Designing an antibody Fv against a mercuric ion binding protein

A cysteine, one of a closely spaced pair, is the most distinctive residue at this site on the mercuric ion binding protein from Acetobacteraceae. All structures here are computer predictions, and the outcomes are calculated from their interfaces, not measured.

The target sequence: MKPITRLAAALGLVLATGTMASAAEQMATLEVQNVSCVTCAPIVKRTLTRVPGVSRVAVTEGNGTATATVTFDTAKADVAALVQATTNAGFPSRAVQ

The starting Fv: VH: QVQLVQSGAEVKKPGSSVKVSCKASGGTFRNYNFSWVRQAPGQGLEWMGWIIILADFTNYAQKFQGRVIITADESSNTAYMELNSLKSEDTAVYYCAKRQPLSNTAKGVGEFTSMLIWGQGTMVTVSS VL: DIVLTQTPLSLPVSLGDQASISCRSSQSLVDGNGNTYLHWYLQKPGQSPKLLIYKVSNRFSGVPDRFSGSGSGTDFTLKISRVEAEDLGVYFCSQDIPFRPTTFGAGTKLELK

Predicted complex (target, then binder):
């Protein structure tokens, strides 16, 4: 003899957050080398911004390097395209994480 | 594979201008970084400048600053070098050259290399 | 600008000889990350330059292992362990520290005695 304990009342709330369209945009972080001149970080930012599908670029300088955070449309770009763009411009890079 | 084909030889008079073209085939042109390098007869190599097409950025050797204009036309996949106010000492073969990145696809690792792919050269003769 | 001094300017050889070419830089070619931007090119008669060695010691794809590069700081060497006829031409060292003017050595002509 067990009491009828509970309603499954909260389970409906799980579905309310599942509508996120994940295919549109993604974020990648790149570690960028050769960022050792006054114009280098602006060039890195401009280079990444002009890759088709990129919507946002933030560049934080380090000591001869930079960290670039890039938001992009996965239908138009991928991490390899971002790395190729900076490397072509003279800034070898790699994806972090 | 990327190939660079340059415009034909030119004979010019002192004081005139020349515009050498460098048409790229293969790959994605907007991603290219071009240098222009010249070589006078019997002489060594002399860097003139470069363009990073995607960054819309050019840099010129001090010797040519004010006389050289390096451009690119994405609609025709062609880079250009224009040299103004020609002198007899500008007689040379003019090369376009581009870097070819070596990318590791596993983590998107890029590797920086030097001028890998060279055009065939364009002889420019400046004489009276 | 960074000056590259090549020696010798002319290097007469017999086929099968070992050859050694020096390139000295007026300043260090090492960046803050430890990369050294010294490269070697071969220009055969009537041809465009071709990349042989990049970043001091890395042979480009298809370059025979008889070619080797070494050095550090300001002093660099290209060696050919056994010269073949296809190796004849002019060798240039070059530096291209990113976002600085690219410079070349004057060249070393490798030619038959």
């Amino acid at each position: 003899m067990k009491p009828i304990t509970r309603l499954a009342a909260a389970l409906g709330l799980v579905l309310a957050t599942g509508t996120m369209a994940s295919a549109a945009e993604q974020m990648a972080t790149l570690e960028v080398q050769n960022v050792s001149c006054v114009t280098c970080a602006p060039i890195v930012k401009r280079t990444l911004t002009r890759v088709p599908g990129v919507s946002r670029v933030a560049v934080t300088e380090g000591n001869g390097t930079a960290t670039a955070t890039v938001t992009f449309d996965t239908a138009k770009a991928d991490v390899a395209a971002l790395v190729q763009a900076t490397t072509n411009a003279g800034f070898p890079s790699r994806a972090v994480q | 594979q990327v190939q660079l084909v340059q415009s034909g030889a030119e004979v010019k008079k002192p004081g005139s201008s020349v515009k050498v073209s460098c048409k790229a085939s293969g790959g994605t042109f907007r991603n290219y970084n071009f240098s222009w390098v010249r070589q006078a007869p019997g002489q060594g190599l002399e860097w003139m400048g470069w363009i990073i097409i995607l960054a819309d950025f050019t840099n010129y050797a001090q010797k040519f600053q004010g006389r050289v204009i390096i451009t690119a036309d994405e609609s025709s996949n062609t880079a250009y070098m224009e040299l103004n106010s020609l002198k007899s000492e500008d007689t040379a073969v003019y090369y376009c050259a581009k870097r070819q990145p070596l990318s590791n696809t596993a983590k998107g690792v890029g590797e920086f290399t030097s001028m890998l792919i060279w055009g065939q050269g364009t002889m420019v003769t400046v004489s009276s | 600008d960074i000056v590259l001094t090549q020696t010798p300017l002319s290097l007469p050889v017999s086929l099968g000889d070992q050859a050694s070419i020096s390139c000295r830089s007026s300043q260090s070619l090492v960046d803050g990350n430890g990369n050294t931007y010294l490269h070697w090119y071969l220009q055969k008669p009537g041809q465009s330059p071709k990349l042989l060695i990049y970043k001091v010691s890395n042979r480009f794809s298809g370059v025979p292992d008889r070619f080797s590069g070494s050095g550090s700081g300001t002093d660099f060497t290209l060696k050919i362990s056994r010269v073949e006829a296809e190796d004849l031409g002019v060798y240039f060292c070059s530096q291209d520290i990113p976002f600085r003017p690219t410079t070349f050595g004057a060249g070393t002509k490798l030619e038959l005695k």

Numbering runs sequentially along each chain, not by an antibody scheme. Antibody residues are marked VH or VL, and unmarked residues belong to the target. Each mutant is made from the incumbent, the best design so far, and compared with it.

1. What happens with lysine in place of VH Arg30, aspartate in place of VH Gly110 and leucine in place of VL Tyr37? Predicted binding is reduced, and the starting design stays. The arginine rests against Pro52, the glycine shares a backbone hydrogen bond with Ser93, and the tyrosine hydrogen-bonds to Asn34. None of the replacements keeps a steady contact, so any of these losses may contribute.

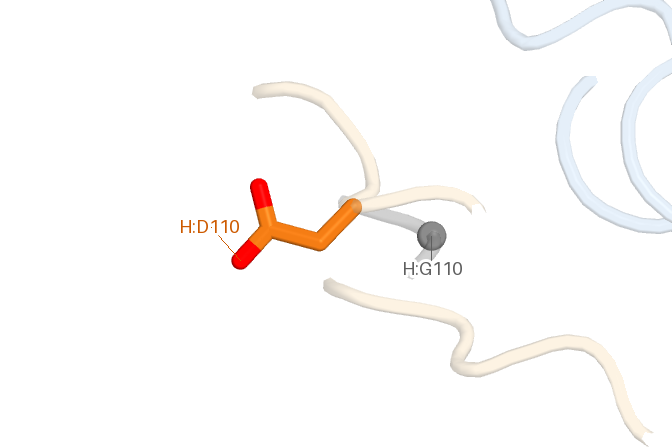
Aspartate in place of VH Gly110, with the old binder overlaid on the new pose, old side chains gray and new ones orange; target residues, blue in close-ups, are too distant to appear. Dashes in these pictures mark polar contacts in a single prediction; the text goes by what most predictions agree on, which may be fewer bonds.

2. How does the Fv fare with valine in place of VH Ala55 and serine in place of VH Phe57? It is predicted to bind far worse. In the incumbent's CDR-H2, the alanine backbone hydrogen-bonds to Arg46 and the phenylalanine lies against Ile43, both on a target helix. The mutant cannot be placed reliably, but a small polar serine would plausibly cover Ile43 poorly.

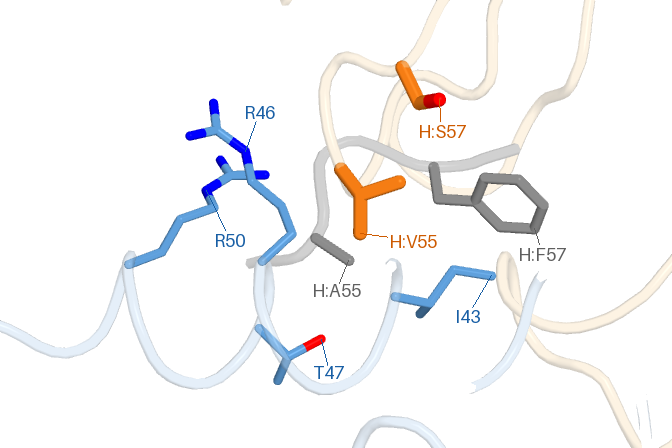
Valine in place of VH Ala55 and serine in place of VH Phe57, with target Ile43, Arg46, Thr47 and Arg50.

3. What about proline in place of VH Ile52 and tyrosine in place of VH Leu54? The pair is computed to be strongly unfavorable. The isoleucine meets Ala89, while the leucine nestles against Thr47 and Arg50 and bonds to that arginine through its backbone. With no dependable model of the mutant, a distorted loop or an oversized ring is only a guess.

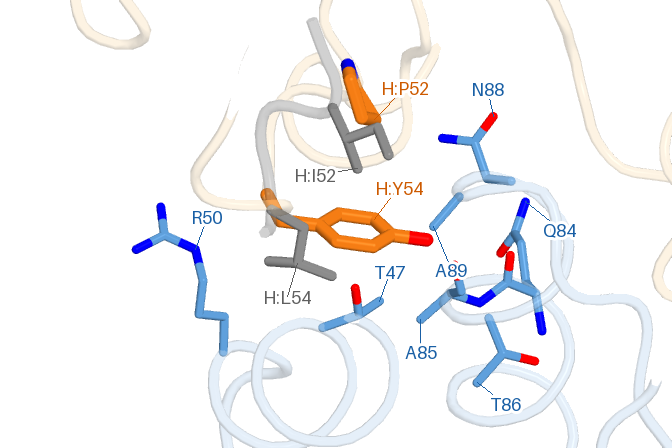
Tyrosine in place of VH Leu54 and proline in place of VH Ile52, near target Thr47, Arg50, Asn88 and Ala89.

4. What follows from phenylalanine in place of VH Leu54 and serine in place of VH Gly110? The predicted effect is negative. The ring may fit Thr47 and Arg50 less well than leucine, or serine may disturb the backbone bond to Ser93. The mutant's position is too uncertain to tell.

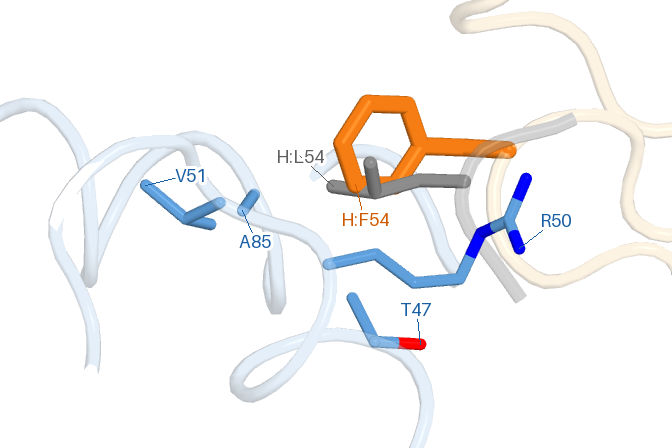
Phenylalanine in place of VH Leu54, with target Thr47, Arg50, Val51 and Ala85.

5. Does binding change with methionine in place of VH Ile53 and alanine in place of both VH Leu54 and VL Pro98? This mutant is predicted to bind worse. VH Ala54 keeps the backbone bond to Arg50 but gives up leucine's packing, a likely cost, and VH Arg30 leaves Pro52. The methionine only grazes Arg50, as isoleucine does. New contacts, from VL Ala98 to Asn34 and Ser36 and from VH Asn33 to the Ala89 backbone, apparently do not compensate.

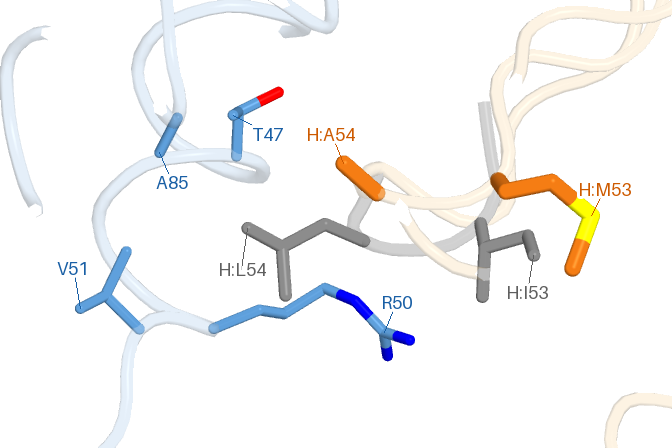
Alanine in place of VH Leu54 and methionine in place of VH Ile53, with target Thr47, Arg50, Val51 and Ala85.

6. What comes of tryptophan in place of VH Ile53, tyrosine in place of VH Leu54 and isoleucine in place of VL Phe99? Predicted binding is greatly reduced. The incumbent's VL Phe99, in CDR-L3, covers Cys40, Gly90 and Phe91. Removing that ring or crowding CDR-H2 with two large ones could be responsible, but no trustworthy arrangement emerges to show which.

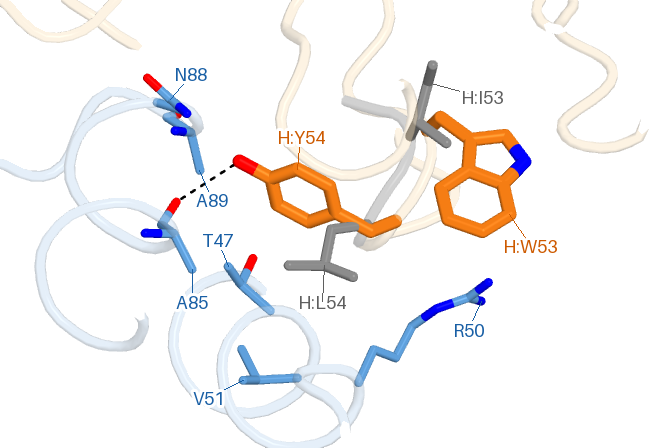
Tyrosine in place of VH Leu54 and tryptophan in place of VH Ile53, near target Thr47, Arg50, Ala85 and Asn88.

7. And with leucine in place of VH Arg30, asparagine in place of VH Ile53 and glutamate in place of VH Gly108? The predicted effect is strongly negative. The arginine leans on Pro52, whereas the isoleucine merely brushes Arg50 and the glycine skims Ser93, Arg94 and Ala95. These light contacts do not explain so large a drop, and the mutant's placement is unresolved.

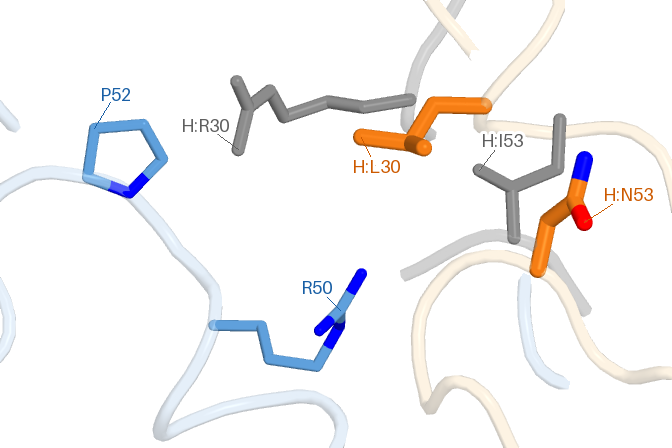
Leucine in place of VH Arg30 and asparagine in place of VH Ile53, with target Arg50 and Pro52.

8. What does phenylalanine do in place of both VH Tyr32 and VH Val109? Predicted binding is improved, and this mutant becomes the incumbent. In CDR-H3, valine reaches only Arg94, but the new ring spreads over Glu31, Gln33, Pro92, Ser93 and Arg94. That wider coverage is the likelier cause, although VH position 32, which has no steady contact in either form, could act indirectly.

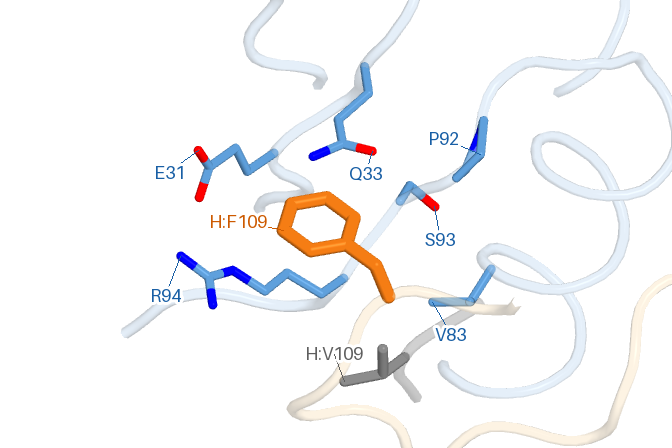
Phenylalanine in place of VH Val109, near target Glu31, Gln33, Pro92, Ser93 and Arg94.

9. How about tyrosine in place of VH Gly110 and histidine in place of VL Tyr37? The pair is computed to be favorable and is carried forward. In the incumbent the glycine only skirts Thr87, Pro92 and Ser93, whereas tyrosine has a ring to lay against Val83 and Thr87. The histidine gives up just a faint touch on Asn34, so the added packing probably comes at little cost.

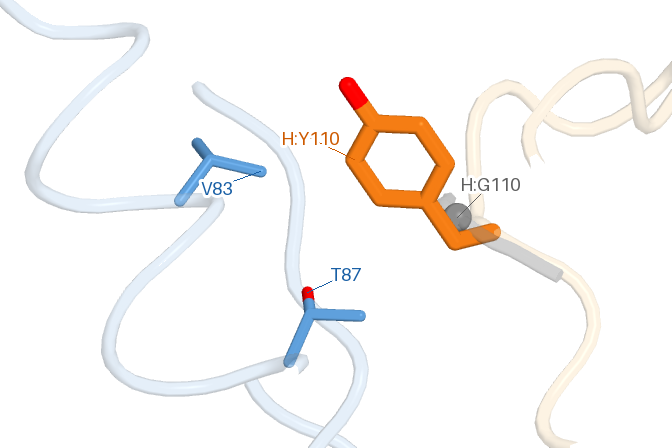
Tyrosine in place of VH Gly110, with target Val83 and Thr87.

10. What results from proline in place of both VH Leu54 and VL Phe99, with leucine in place of VH Phe109? The mutant is predicted to bind far worse. The original side chains cover separate patches, around Thr47, the cysteines Cys37 and Cys40, and Arg94. No reliable complex is obtained, but all the replacements offer less reach, and proline also constrains the backbone.

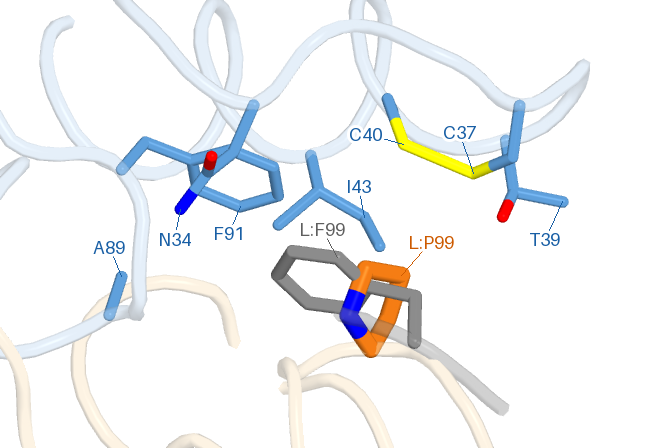
Proline in place of VL Phe99, near target Cys37, Cys40, Ile43 and Phe91.

11. What is the effect of aspartate in place of VH Asn33, asparagine in place of VH Leu54 and glutamate in place of VH Asp56? It is computed to be highly unfavorable. VH Asn33 sits loosely by Asn88, Ala89 and Gly90, and VH Asp56 forms a salt bridge with Arg46. Glutamate keeps that charge, so suspicion falls more on the new charge or the loss of leucine's nonpolar surface, though the model is too uncertain to confirm either.

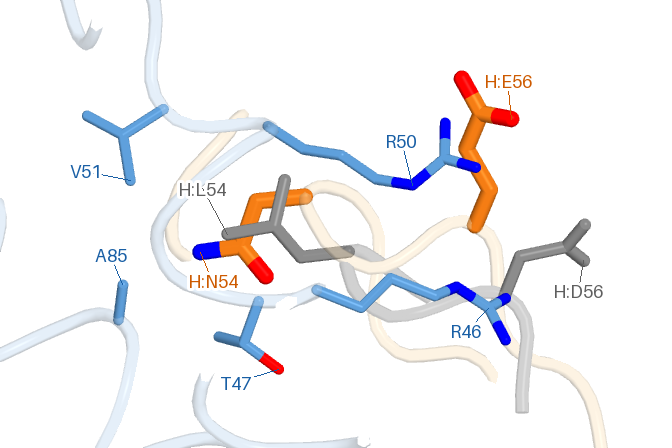
Asparagine in place of VH Leu54 and glutamate in place of VH Asp56, near target Arg46, Thr47 and Arg50.

12. Where do threonine in place of VH Asp56 and arginine in place of VH Tyr110 lead? Predicted binding is reduced. Threonine trades the Arg46 salt bridge for a hydrogen bond to Arg50. Arginine loses the ring's packing on Val83 and Thr87 and makes only glancing contact, so both mutations plausibly exchange a firmer interaction for a lighter one.

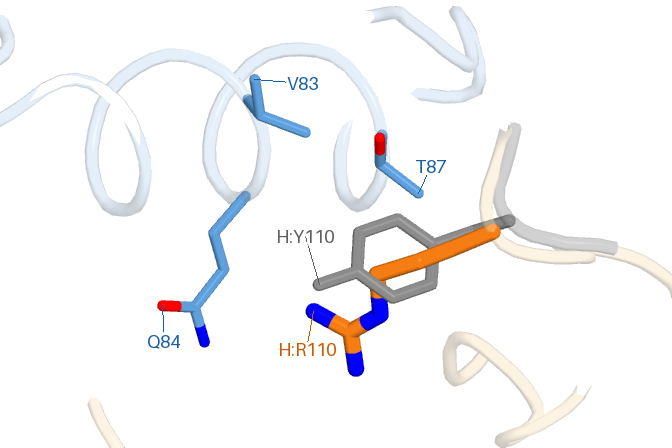
Arginine in place of VH Tyr110, with target Val83, Gln84 and Thr87.

13. Does anything change with isoleucine in place of VH Leu54 and aspartate in place of VH Glu111? This mutant is predicted to bind better and takes over as incumbent. Isoleucine keeps leucine's contacts with Thr47 and Arg50 and adds Val51, suggesting that the same nonpolar bulk, differently branched, fits more closely. VH Tyr110 loses Val83. Neither acid at VH position 111 engages the target, though an indirect contribution is possible.

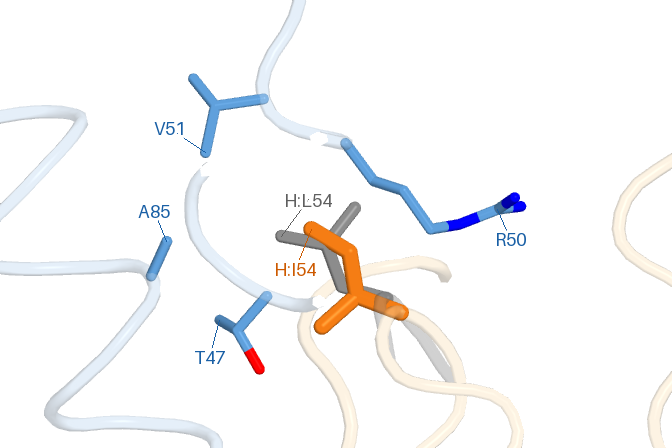
Isoleucine in place of VH Leu54, with target Thr47, Arg50, Val51 and Ala85.

14. What happens with phenylalanine in place of VH Gly108, glutamate in place of VL Asn33 and leucine in place of VL Phe99? Predicted binding is sharply reduced. Leucine keeps Cys40 and Phe91 and adds Cys37 and Ile43, but loses Gly90; glutamate meets Gln33 as asparagine does. The new phenylalanine finds no steady partner, while VH Lys107, VH Phe109 and VH Phe112 lose contacts with Arg94, Glu31 and Gly90, respectively. CDR-H3 may need the glycine's flexibility to settle against the target.

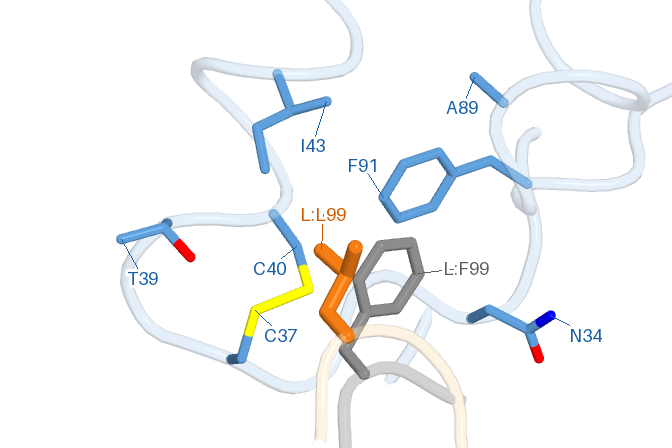
Leucine in place of VL Phe99, near target Cys37, Cys40, Ile43 and Phe91.

15. What about serine in place of both VH Lys107 and VL Gly32, with leucine in place of VH Met115? The predicted effect is positive, and all three are kept. VH Ser107 preserves the bond to Arg94, which uses the antibody backbone and so needs no lysine. VL Ser32 brushes Gly64, and the leucine has no steady contact. Elsewhere VL Asn33 leaves Gln33, while VH Asn33 gains a hydrogen bond to the Ala89 backbone, a possible source of the gain.

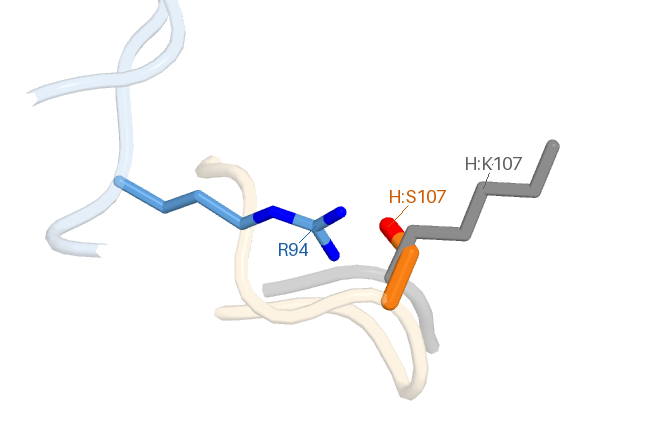
Serine in place of VH Lys107, with target Arg94.

16. How does the Fv fare with isoleucine in place of VH Leu102, valine in place of VH Ser114 and alanine in place of VL His37? It is predicted to bind better, giving a new incumbent. None of these positions holds the target before or after, so the effect is presumably indirect. VH Asn33 gains packing on Ala89, VH Asp56 a backbone bond to Arg46, and VL Asn33 a hydrogen bond to Asn34. Meanwhile VH Ser107 releases Arg94, and VH Phe109 leaves Glu31 and Gln33.

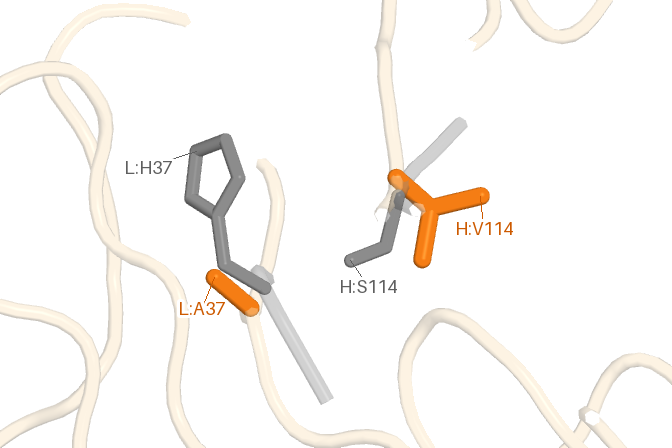
Alanine in place of VL His37 and valine in place of VH Ser114, with no target residue near enough to draw.

17. What does tryptophan do in place of both VH Asn33 and VH Tyr110? The pair is computed to be very unfavorable. VH Trp110 still meets Thr87, but VH Trp33 rests on Gly90 and loses asparagine's hydrogen bond and packing at Ala89. The Fv shifts, perhaps to accommodate the bulk. VH Ile54 moves from Thr47 toward Ala85 and Ala89, VH Arg30 leaves Pro52, and VH Asn31 trades Ala85 for a hydrogen bond to Asn88.

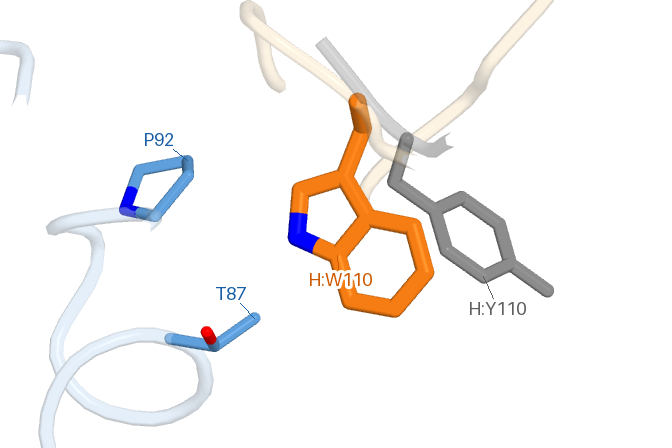
Tryptophan in place of VH Tyr110, with target Thr87 and Pro92 and the old binder overlaid on the new pose.

18. What comes of tyrosine in place of VH Arg30, phenylalanine in place of VH Ile54 and asparagine in place of VH Tyr110? The mutant is predicted to bind far worse. Both new rings keep the old contacts, the phenylalanine adds Ala85, and gains elsewhere include a salt bridge from VH Glu74 to Arg50. However, the asparagine loses Thr87, and VH Asn31, VH Asp56 and VH Pro101 lose interactions with Ala85, Arg46 and Asn88, respectively. These losses may dominate, though such mixed changes do not clearly explain the size of the drop.

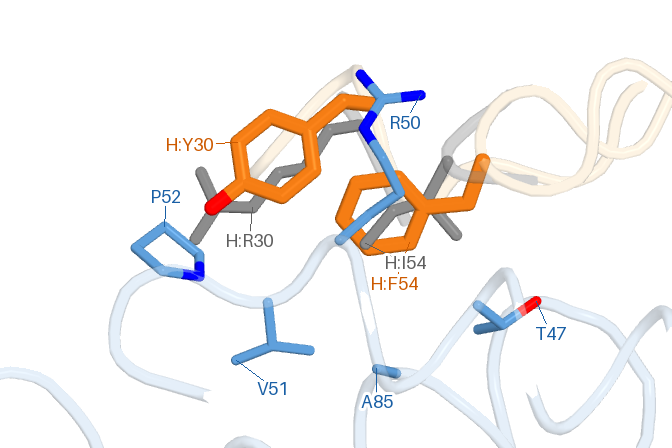
Phenylalanine in place of VH Ile54 and tyrosine in place of VH Arg30, with target Thr47, Arg50, Val51, Pro52 and Ala85.

The best design is mutant 16, which carries forward the changes from mutants 8, 9, 13 and 15, with alanine superseding histidine at VL position 37. It is predicted to bind far better than the start, and its interface is modelled with confidence.

Its sequence: VH: QVQLVQSGAEVKKPGSSVKVSCKASGGTFRNFNFSWVRQAPGQGLEWMGWIIIIADFTNYAQKFQGRVIITADESSNTAYMELNSLKSEDTAVYYCAKRQPISNTASGFYDFTVLLIWGQGTMVTVSS VL: DIVLTQTPLSLPVSLGDQASISCRSSQSLVDSNGNTALHWYLQKPGQSPKLLIYKVSNRFSGVPDRFSGSGSGTDFTLKISRVEAEDLGVYFCSQDIPFRPTTFGAGTKLELK

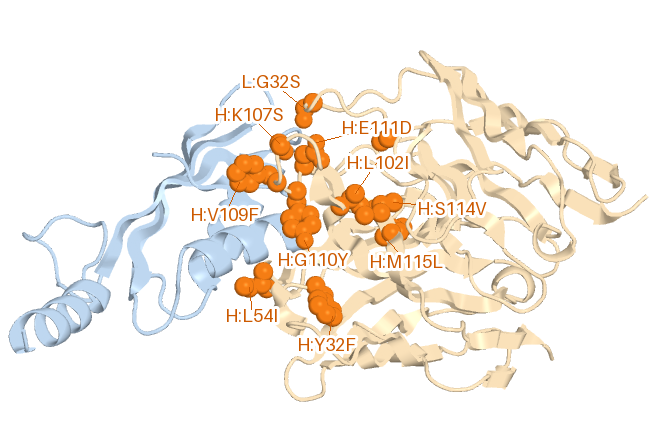
The whole final complex, with the target pale blue, the Fv pale orange and side chains that differ from the start as orange spheres.

The predictions favor a binder that covers three patches. On the helix bearing Ile43, Arg46, Thr47 and Arg50, they favor a medium, branched, nonpolar side chain at VH position 54, with aromatic VH Phe57, acidic VH Asp56 and backbone hydrogen bonds to the arginines. Around Thr87 and Arg94, they favor the rings of VH Tyr110 and VH Phe109, with compact, polar VH Asn33 and nonpolar VH Ile52 at nearby Ala89. Over Cys37, Cys40, Gly90 and Phe91, they favor keeping the ring of VL Phe99.

They disfavor mutants that put an aromatic, tiny, polar or proline residue at VH position 54, remove the interface rings, replace VH Gly108, or bring bulk or charge to VH position 33. Because every mutation is tested alongside others, each of these preferences remains an inference.